# A Nanobody Against Cytidine Deaminase, One Substitution at a Time

Target, bacterial cytidine deaminase: MTSAELIKSGQERLIESATQAINSAYAPYSQFKVGAAVLTSTGEIFAGCNVENASYGLSMCAERNAIANAIIGSAQDTITIKAIAVANSHNVSCSPCGACRQVIWEFGQNAQVIFRGNQGWQTSTIKDLLPEGFSL
Starting binder, a nanobody: DVQLVESGGGLVQPGGSLRLSCAASGDTFGIDIMGWYRQAPGKQRELVATINSDGDTKYADSVKGRFTISRDNAKNTVYLQMNSLRPEDTAVYYCNALKNLSKFRRKEYWGQGTLVTVSS

This is the structural model for those sequences.
Amino acid sequence: MTSAELIKSGQERLIESATQAINSAYAPYSQFKVGAAVLTSTGEIFAGCNVENASYGLSMCAERNAIANAIIGSAQDTITIKAIAVANSHNVSCSPCGACRQVIWEFGQNAQVIFRGNQGWQTSTIKDLLPEGFSL
Amino acid sequence: DVQLVESGGGLVQPGGSLRLSCAASGDTFGIDIMGWYRQAPGKQRELVATINSDGDTKYADSVKGRFTISRDNAKNTVYLQMNSLRPEDTAVYYCNALKNLSKFRRKEYWGQGTLVTVSS
């Protein structure tokens, strides 16, 4: 997407929040910093960043941390994710990993997922990214 | 909570002008970005223009040069001057505000909308 298309769709604010969260990331092992921002159905935006661990299985992705912040911050029994944006420090193509896709699905089966693709910013739905019996 | 109230919509001929206003009231501390979105029948809502507390503006390509957004921070009011109106500008125009709750938390607020009809 171009800058004009992002402004027209209203996605620029979420992307900006995700991008700003990159600066808080802890990524000494990969040097690959990731920020994420979640828009809830109540109109709130929560940000998160990745937190690496020397044991990579214990690393925490930005998407999950943003969702955790949304759970705590909402002070509600549940949240509904309308959209999530994911940005990275290298500005390269990167979509959410499979584990993060499942976590997003838990809170928003109709969520829009905004991430860096080969041609710039790309918007998909979580249903398209989690192909359970679907073709992509 | 923040309440946003739009005014200034109406019927205008092509080539005409309208000025929309949106006043924010309630808990307005921390409002940074205000703006206008519009939704035509059967279409998705789209951003028209934004302005932040420093006066920095952004516009959709379709309205550049015809629309001007401005802001009175003391009144928590944003304005949209719409000139050279075209039939394709016909839509419900919604005011929007983005409030910073903390470094990592923001909240959006929406007005009820004001109808602009451009018809000969």

Cytidine deaminase converts cytidine to uridine. The patch considered here combined helical residues, among them Glu5, Ser9, Arg13, Ser17 and Ala21, with a strand running through Gly43, Glu44, Ile45, Phe46 and Ala47. It therefore offered one prominent positive charge, Arg13, several negative ones, and nonpolar surface between them. The structures and binding effects described below all come from computation; none was measured in a laboratory.

Nanobody residues are numbered sequentially along the chain shown, not by an antibody scheme. Most of the substitutions fell in CDR3, the long third binding loop. The starting nanobody had no reliably predicted placement on the target. Each mutant was compared with the working design, meaning the best nanobody up to that point.

## 1. Glutamate in place of Ile33

Ile33 sat in CDR1. With no trustworthy starting placement, its contacts could not be described.

For this mutant, binding to the target probably improved, and it became the working design. The model now placed the nanobody with confidence, and Glu33 formed a salt bridge with the target's Arg13. Opposite charges attract, which likely explains the gain.

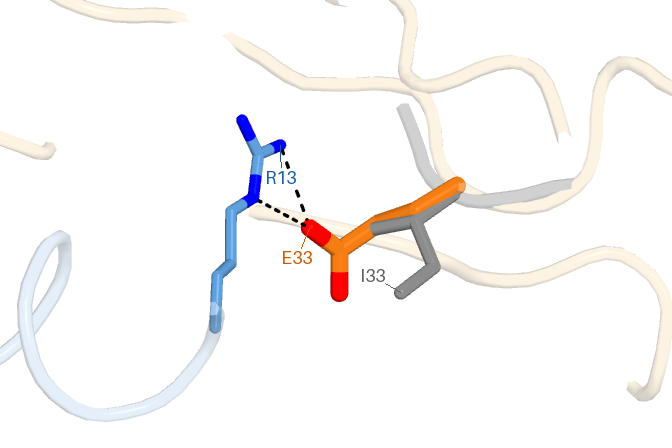
Glutamate in place of Ile33 near the target's Arg13, with the old side chain in gray, the new one in orange and target residues in blue. Dashes in these pictures mark polar contacts in a single prediction; the discussion ignores those that don't recur across predictions.

## 2. Tyrosine in place of Phe104, threonine in place of Arg105, aspartate in place of Glu108

All three residues lay in CDR3. Phe104 packed against the target's Ala21, Ser24 and Ala47 and paired with Ala47 backbone to backbone. Arg105 formed a salt bridge with Glu44, lay against Phe46 and reached the backbone of Gly73. Glu108 formed a salt bridge with Arg13 and a backbone pairing with Gly43.

What this triple mutant did to binding, by prediction, was reduce it greatly, so the working design stood. No dependable placement remained from which to read new contacts. Threonine's lack of charge, which rules out a salt bridge with Glu44, may have contributed, but the three effects cannot be separated.

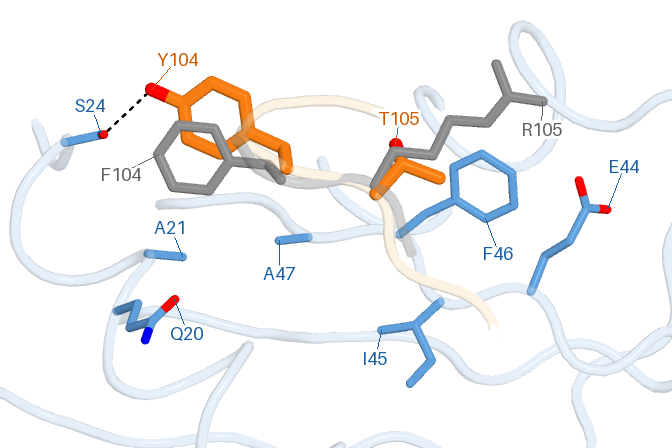
Tyrosine in place of Phe104 and threonine in place of Arg105, near the target's Ala21, Glu44, Phe46 and Ala47.

## 3. Valine in place of Arg106

Arg106, also in CDR3, hydrogen-bonded to the backbone of the target's Arg13 and to Ser17, formed a salt bridge with Glu16, and paired with Ile45 through its backbone.

Valine here was expected to weaken binding severely, and it was not kept. The predicted placement was lost. Valine's side chain can neither carry a charge nor hydrogen-bond, so it could not have replaced those polar contacts, a plausible reason for the fall.

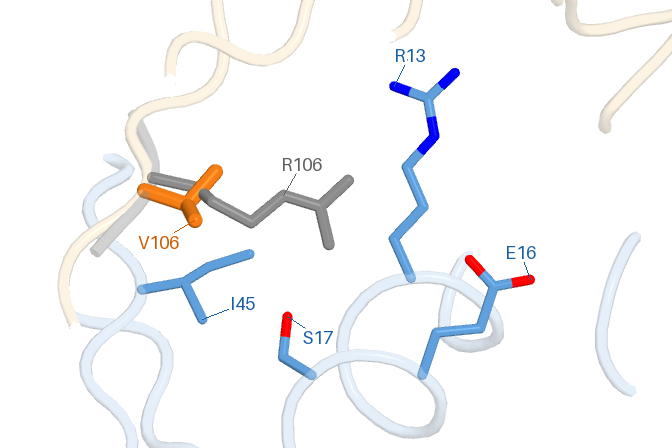
Valine in place of Arg106, near the target's Arg13, Glu16, Ser17 and Ile45.

## 4. Tyrosine in place of Leu101

Leu101, in CDR3, made no lasting contact with the target.

What was modelled here was a larger, aromatic side chain, and it appeared to leave binding about as it was. The working design did not change. Tyr101 found no lasting contact either, although the nanobody's predicted placement shifted. With so little contact at stake, a small effect is unsurprising.

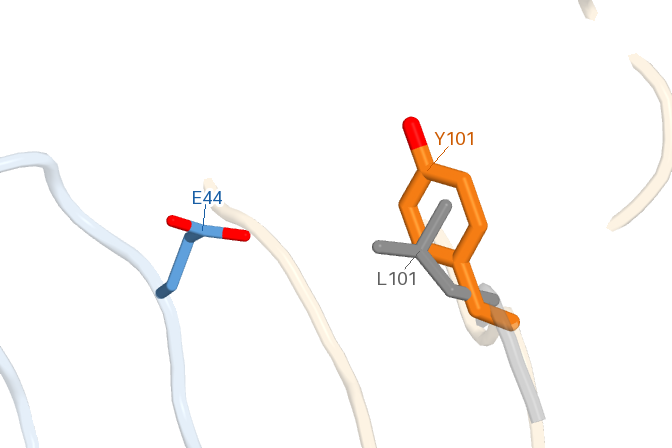
Tyrosine in place of Leu101, with the target's Glu44 drawn.

## 5. Histidine in place of Arg105

In the working design, Arg105 still held its salt bridge with the target's Glu44, its packing on Phe46 and its hydrogen bond to the backbone of Gly73.

I'd call histidine a predicted winner for binding the target, and it joined the working design. His105 hydrogen-bonded to Glu44 and packed on both Glu44 and Phe46, while the Gly73 contact disappeared. Arg106 also lost its bond to the backbone of Arg13. Histidine may suit this spot because it is aromatic, like Phe46, yet polar enough to bond with Glu44.

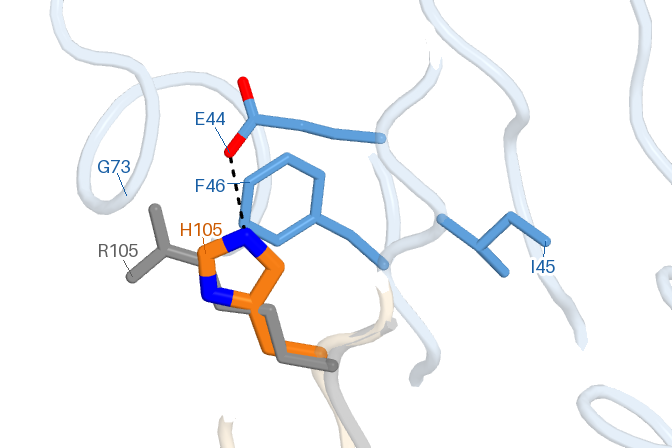
Histidine in place of Arg105, near the target's Glu44, Phe46 and Gly73.

## 6. Glutamate in place of Leu98, lysine in place of Phe104, glutamine in place of Lys107

These were again CDR3 residues. Leu98 packed on the target's Arg13, Phe104 on Ser24 and Ala47 with a backbone pairing to Ala47, and Lys107 on Glu44.

Together, these substitutions within the binding region were predicted to disfavor binding strongly, and the working design was retained. No reliable placement survived. Lysine would have put a charge where Phe104 had packed on uncharged residues, which may have hurt, but nothing here isolates it from the other two.

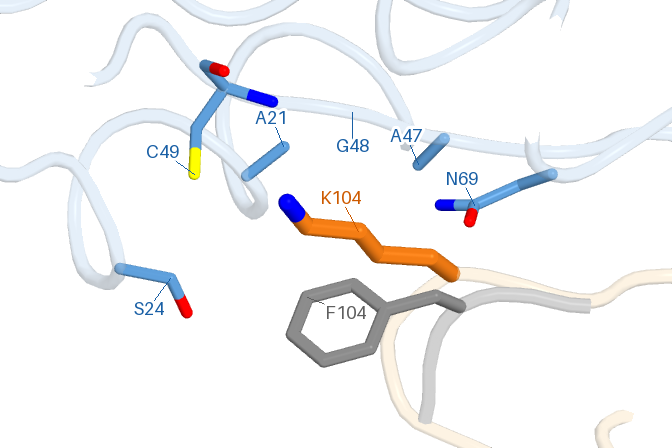
Lysine in place of Phe104, laid onto the earlier design's pose near the target's Ala21, Ser24, Ala47 and Asn69.

## 7. Glutamine in place of Arg106

By this stage Arg106 hydrogen-bonded to the target's Ser17 and kept its backbone pairing with Ile45.

For this mutant, predicted binding probably persisted nearly unchanged, so Arg106 stayed in the working design. Gln106 kept the Ile45 pairing but lost the Ser17 bond. That bond apparently counted for little, perhaps because the backbone pairing did not depend on the side chain.

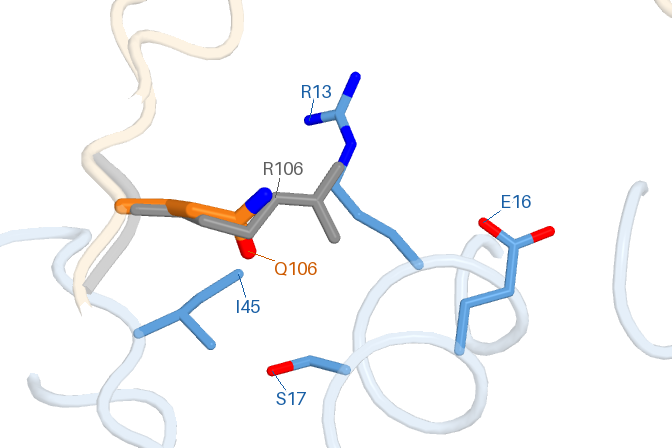
Glutamine in place of Arg106, near the target's Arg13, Glu16, Ser17 and Ile45.

## 8. Tryptophan in place of Leu98, tyrosine in place of Asn100, glutamine in place of Arg106

Leu98 packed on the target's Arg13, Asn100 had no lasting contact, and Arg106 touched Ser17 and Ile45 as before.

What this triple mutant did to binding was, by prediction, improve it, and all three substitutions were carried forward. The placement shifted. Trp98 packed on Arg13 and Ile45, Tyr100 lightly touched Arg13, and Gln106 bonded to and packed on Arg13 while keeping its Ile45 pairing. Asp32 gained a salt bridge with Arg13, while Glu108 lost its own. Asn96 lost a hydrogen bond to Arg13, and Phe104 its packing on Ser24. Aromatic rings often sit well against arginine, a possible reason, though the three contributions remain unseparated.

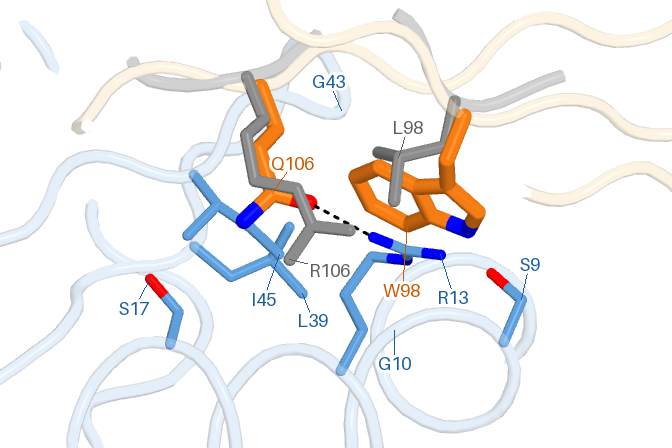
Tryptophan in place of Leu98 and glutamine in place of Arg106, near the target's Arg13, Ser17 and Ile45.

## 9. Tyrosine in place of Leu101

The substitution from the fourth mutant was tried again in the new setting, where Leu101 grazed the target's Glu44.

This time tyrosine was expected to weaken binding, and Leu101 was kept. Tyr101 made no lasting contact. Losing so slight a touch does not really explain the result.

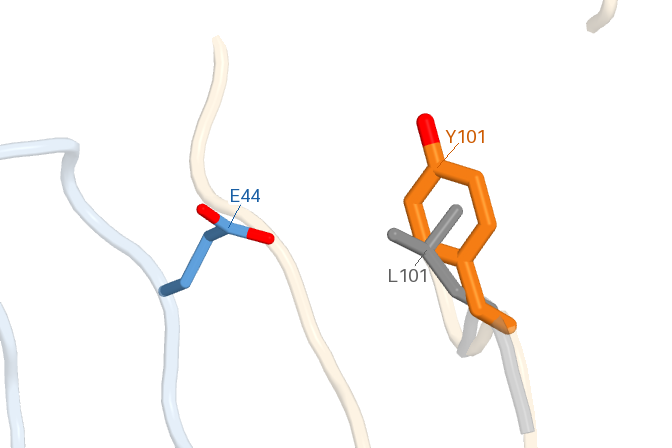
Tyrosine in place of Leu101 in the later design, near the target's Glu44.

## 10. Valine in place of Glu108

Glu108, late in CDR3, now had no salt bridge. It paired with the target's Gly43 through its backbone and packed on the same residue.

What was modelled was a nonpolar side chain in place of a charged one, and it appeared to enhance binding by a large margin. Valine entered the working design. Val108 kept both Gly43 contacts. In the framework, Gln44 came to pack on Glu5 and Arg45 formed a backbone hydrogen bond to it, while Gln106 no longer packed on Arg13. Removing a charge that had lost its partner is a likely reason.

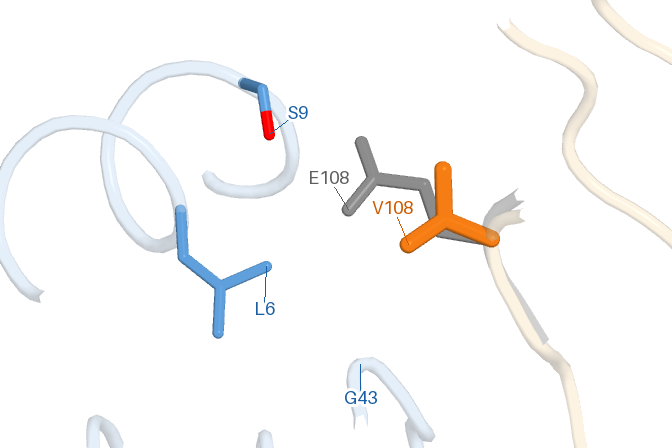
Valine in place of Glu108, near the target's Leu6, Ser9 and Gly43.

## 11. Asparagine in place of His105

His105 hydrogen-bonded to the target's Glu44 and packed on Phe46.

I'd call asparagine a predicted loser for binding the target, and His105 remained. Asn105 still packed on Phe46 and gained hydrogen bonds to the backbone of Ala47 and to Asn69, but not to Glu44. Phe104 gave up its backbone pairing with Ala47, forming a backbone hydrogen bond to Ser17 and packing on Gln20. Asparagine is polar but not aromatic, so it may have been a poorer partner for Phe46.

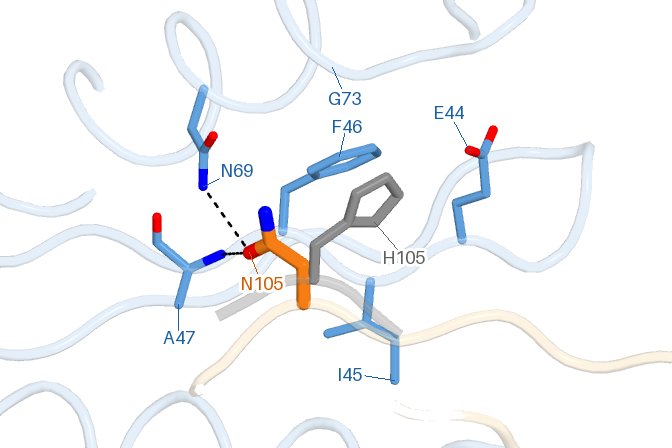
Asparagine in place of His105, near the target's Glu44, Phe46, Ala47 and Asn69.

## 12. Serine in place of Phe104

Phe104 packed on the target's Ala21 and Ala47, and paired with Ala47 through its backbone.

This substitution within the binding region was predicted to have a roughly neutral influence on binding, and Phe104 was retained. Ser104 kept the backbone pairing and gained hydrogen bonds to Asn69 from both its backbone and its side chain. These polar contacts may have offset the lost nonpolar packing.

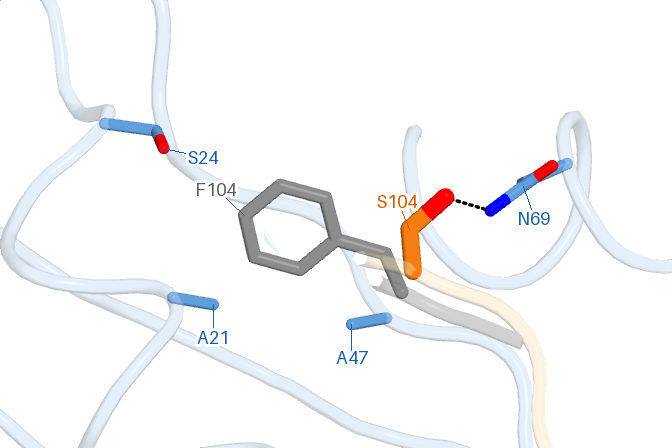
Serine in place of Phe104, near the target's Ala21, Ser24, Ala47 and Asn69.

## 13. Arginine in place of Gln106

This reversed one earlier substitution. Gln106 hydrogen-bonded to the target's Arg13 and paired with Ile45 through its backbone.

For this mutant, predicted binding probably deteriorated sharply, and glutamine stayed. Arg106 gained a salt bridge with Glu16 and a bond to Ser17, and kept the Ile45 pairing. Phe104 also packed on Ser24. However, Arg106 now packed against Arg13, and both Asp32's salt bridge and Tyr100's hydrogen bond to Arg13 vanished. Crowding two positive charges together is a likely cause.

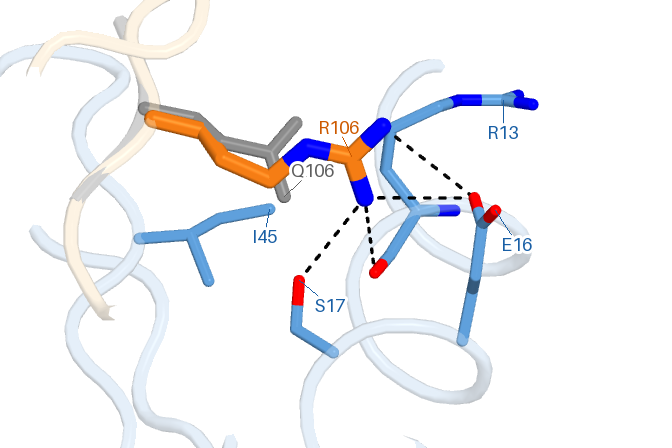
Arginine in place of Gln106, near the target's Arg13, Glu16, Ser17 and Ile45.

## 14. Tryptophan in place of Asp32, tryptophan in place of Tyr100, arginine in place of Lys107

Asp32, in CDR1, formed a salt bridge with the target's Arg13. Tyr100 hydrogen-bonded to Arg13, and Lys107 packed on Glu44.

What this triple mutant did to binding, by prediction, was reduce it greatly, and none of it was kept. Trp32 only packed on Arg13, and Trp100 brushed Gln20. Arg107 kept its packing and added a salt bridge with Glu44. Gln106 lost its bond to Arg13, and Arg45 its packing on Met1. Losing Asp32's negative charge beside Arg13 may have been costly, but the blame cannot be divided.

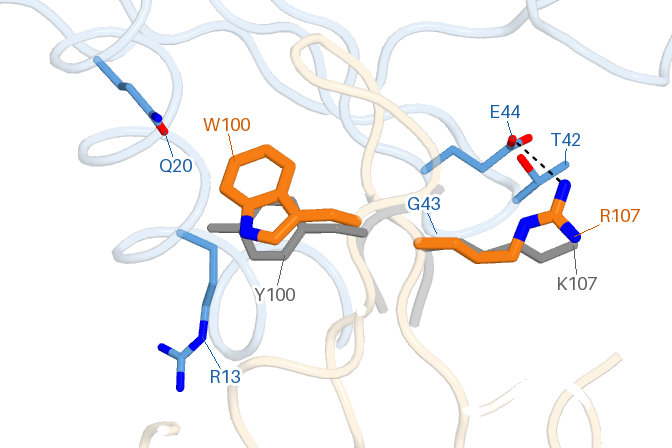
Arginine in place of Lys107 and tryptophan in place of Tyr100, near the target's Arg13, Gln20 and Glu44.

## 15. Tyrosine in place of Trp98

Trp98 packed on the target's Gly10, Arg13 and Ile45.

Tyrosine was expected to weaken binding severely, so Trp98 stayed. Tyr98 still packed on Arg13 and Ile45 but not on Gly10. In the framework, Leu47 moved onto Ile7 and Lys8, while Tyr37, Gln44 and Arg45 lost contacts with Ser9, Glu5 and Met1 respectively. Tyrosine's smaller ring system probably filled the space less well.

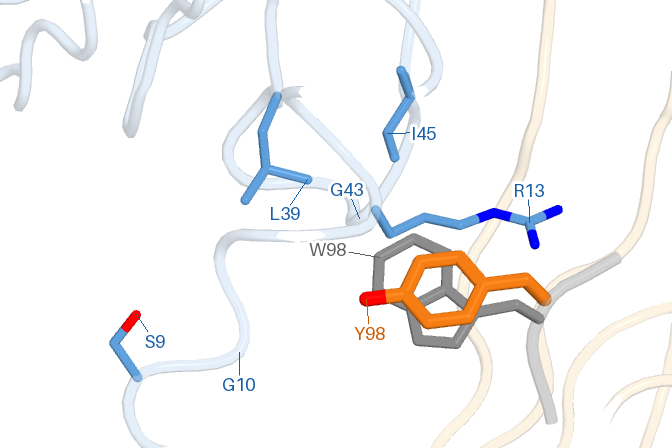
Tyrosine in place of Trp98, near the target's Gly10, Arg13 and Ile45.

## 16. Serine in place of Lys107

Lys107 packed on the target's Glu44.

What was modelled was a short, uncharged side chain, and it appeared to impair binding. Lys107 was kept. Ser107 only skimmed Gly43 and Glu44. The loss of a positive charge near Glu44 is a plausible reason.

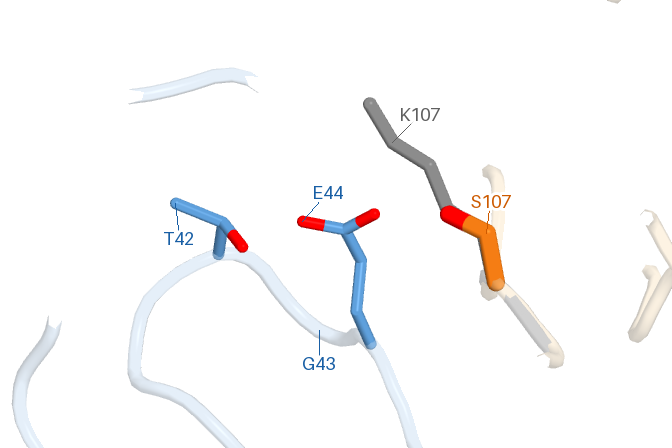
Serine in place of Lys107, near the target's Thr42, Gly43 and Glu44.

## 17. Isoleucine in place of Lys107

The same lysine, still packed on the target's Glu44, was exchanged for a bulkier nonpolar residue.

I'd call isoleucine a predicted loser for binding the target, and the working design again kept Lys107. Ile107 did pack on Glu44, so contact alone was apparently not enough. Like serine, isoleucine lacks the positive charge that suits an acidic neighbor.

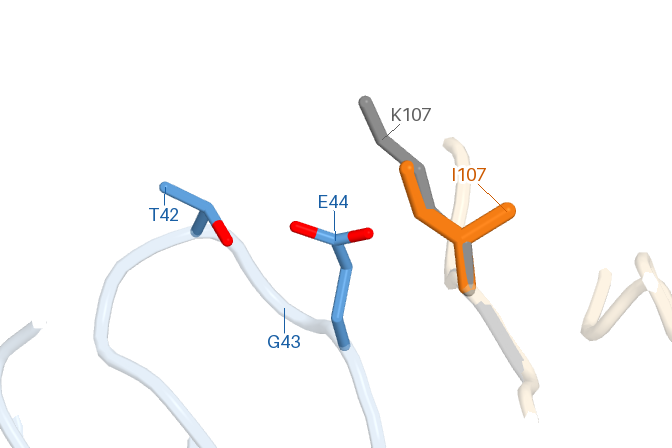
Isoleucine in place of Lys107, near the target's Thr42, Gly43 and Glu44.

## 18. Glutamine in place of Glu33, methionine in place of Trp98, lysine in place of Val108

Glu33 formed its salt bridge with the target's Arg13. Trp98 packed on Gly10, Arg13 and Ile45, and Val108 met Gly43 through packing and a backbone pairing.

Together, these substitutions within the binding region were predicted to disfavor binding strongly, and the working design was unchanged. No trustworthy placement remained. Glutamine cannot form Glu33's salt bridge, one possible factor among three that were not separated.

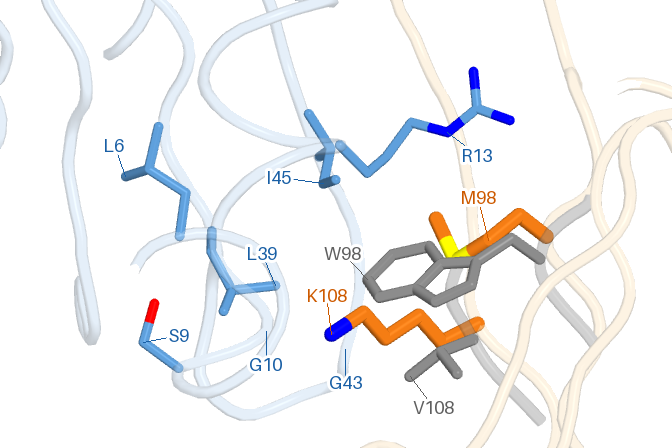
Methionine in place of Trp98 and lysine in place of Val108, near the target's Gly10, Arg13, Gly43 and Ile45.

## The best design

The tenth mutant remained the best. It carried Glu33, Trp98, Tyr100, His105, Gln106 and Val108, and its predicted binding was far better than the starting nanobody's, with a confident placement.

Final binder: DVQLVESGGGLVQPGGSLRLSCAASGDTFGIDEMGWYRQAPGKQRELVATINSDGDTKYADSVKGRFTISRDNAKNTVYLQMNSLRPEDTAVYYCNAWKYLSKFHQKVYWGQGTLVTVSS

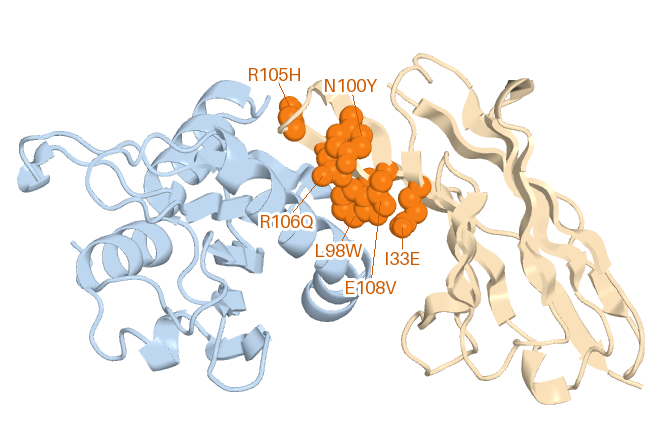
The whole final complex, with the target in pale blue, the binder in pale orange and the side chains that differ from the start as orange spheres.

## What this target wants from a binder

The predictions favor surrounding the target's Arg13 with negative, polar and aromatic groups. Glu33 improved on isoleucine by itself, and Asp32 supplied a second salt bridge. Trp98 was clearly preferred to tyrosine. Tyr100 arrived alongside other substitutions, so its own value is uncertain. At position 106, glutamine and arginine were nearly equal early on, but glutamine was strongly favored in the later design. Valine did badly there in the early design.

Along the target's strand, the favored residues were histidine at 105, able to meet both Glu44 and Phe46, and lysine at 107, beside Glu44. Serine and isoleucine were both poorer at 107, while arginine was tested only in combination. Valine at 108 far surpassed an unpaired glutamate against Gly43. Position 104 accepted phenylalanine or serine about equally, with the backbone pairing to Ala47 kept in both. Leu101 gained nothing from becoming tyrosine.

At the edges, the final model also had framework residues Tyr37, Gln44, Arg45 and Trp110 touching Met1, Glu5 and Ser9, and Lys58 of CDR2 forming a salt bridge with Glu12. None of these five was varied, so their importance is untested. What the predictions advise against is positive charge crowded onto Arg13, loss of positive charge beside Glu44, and a smaller ring in place of Trp98.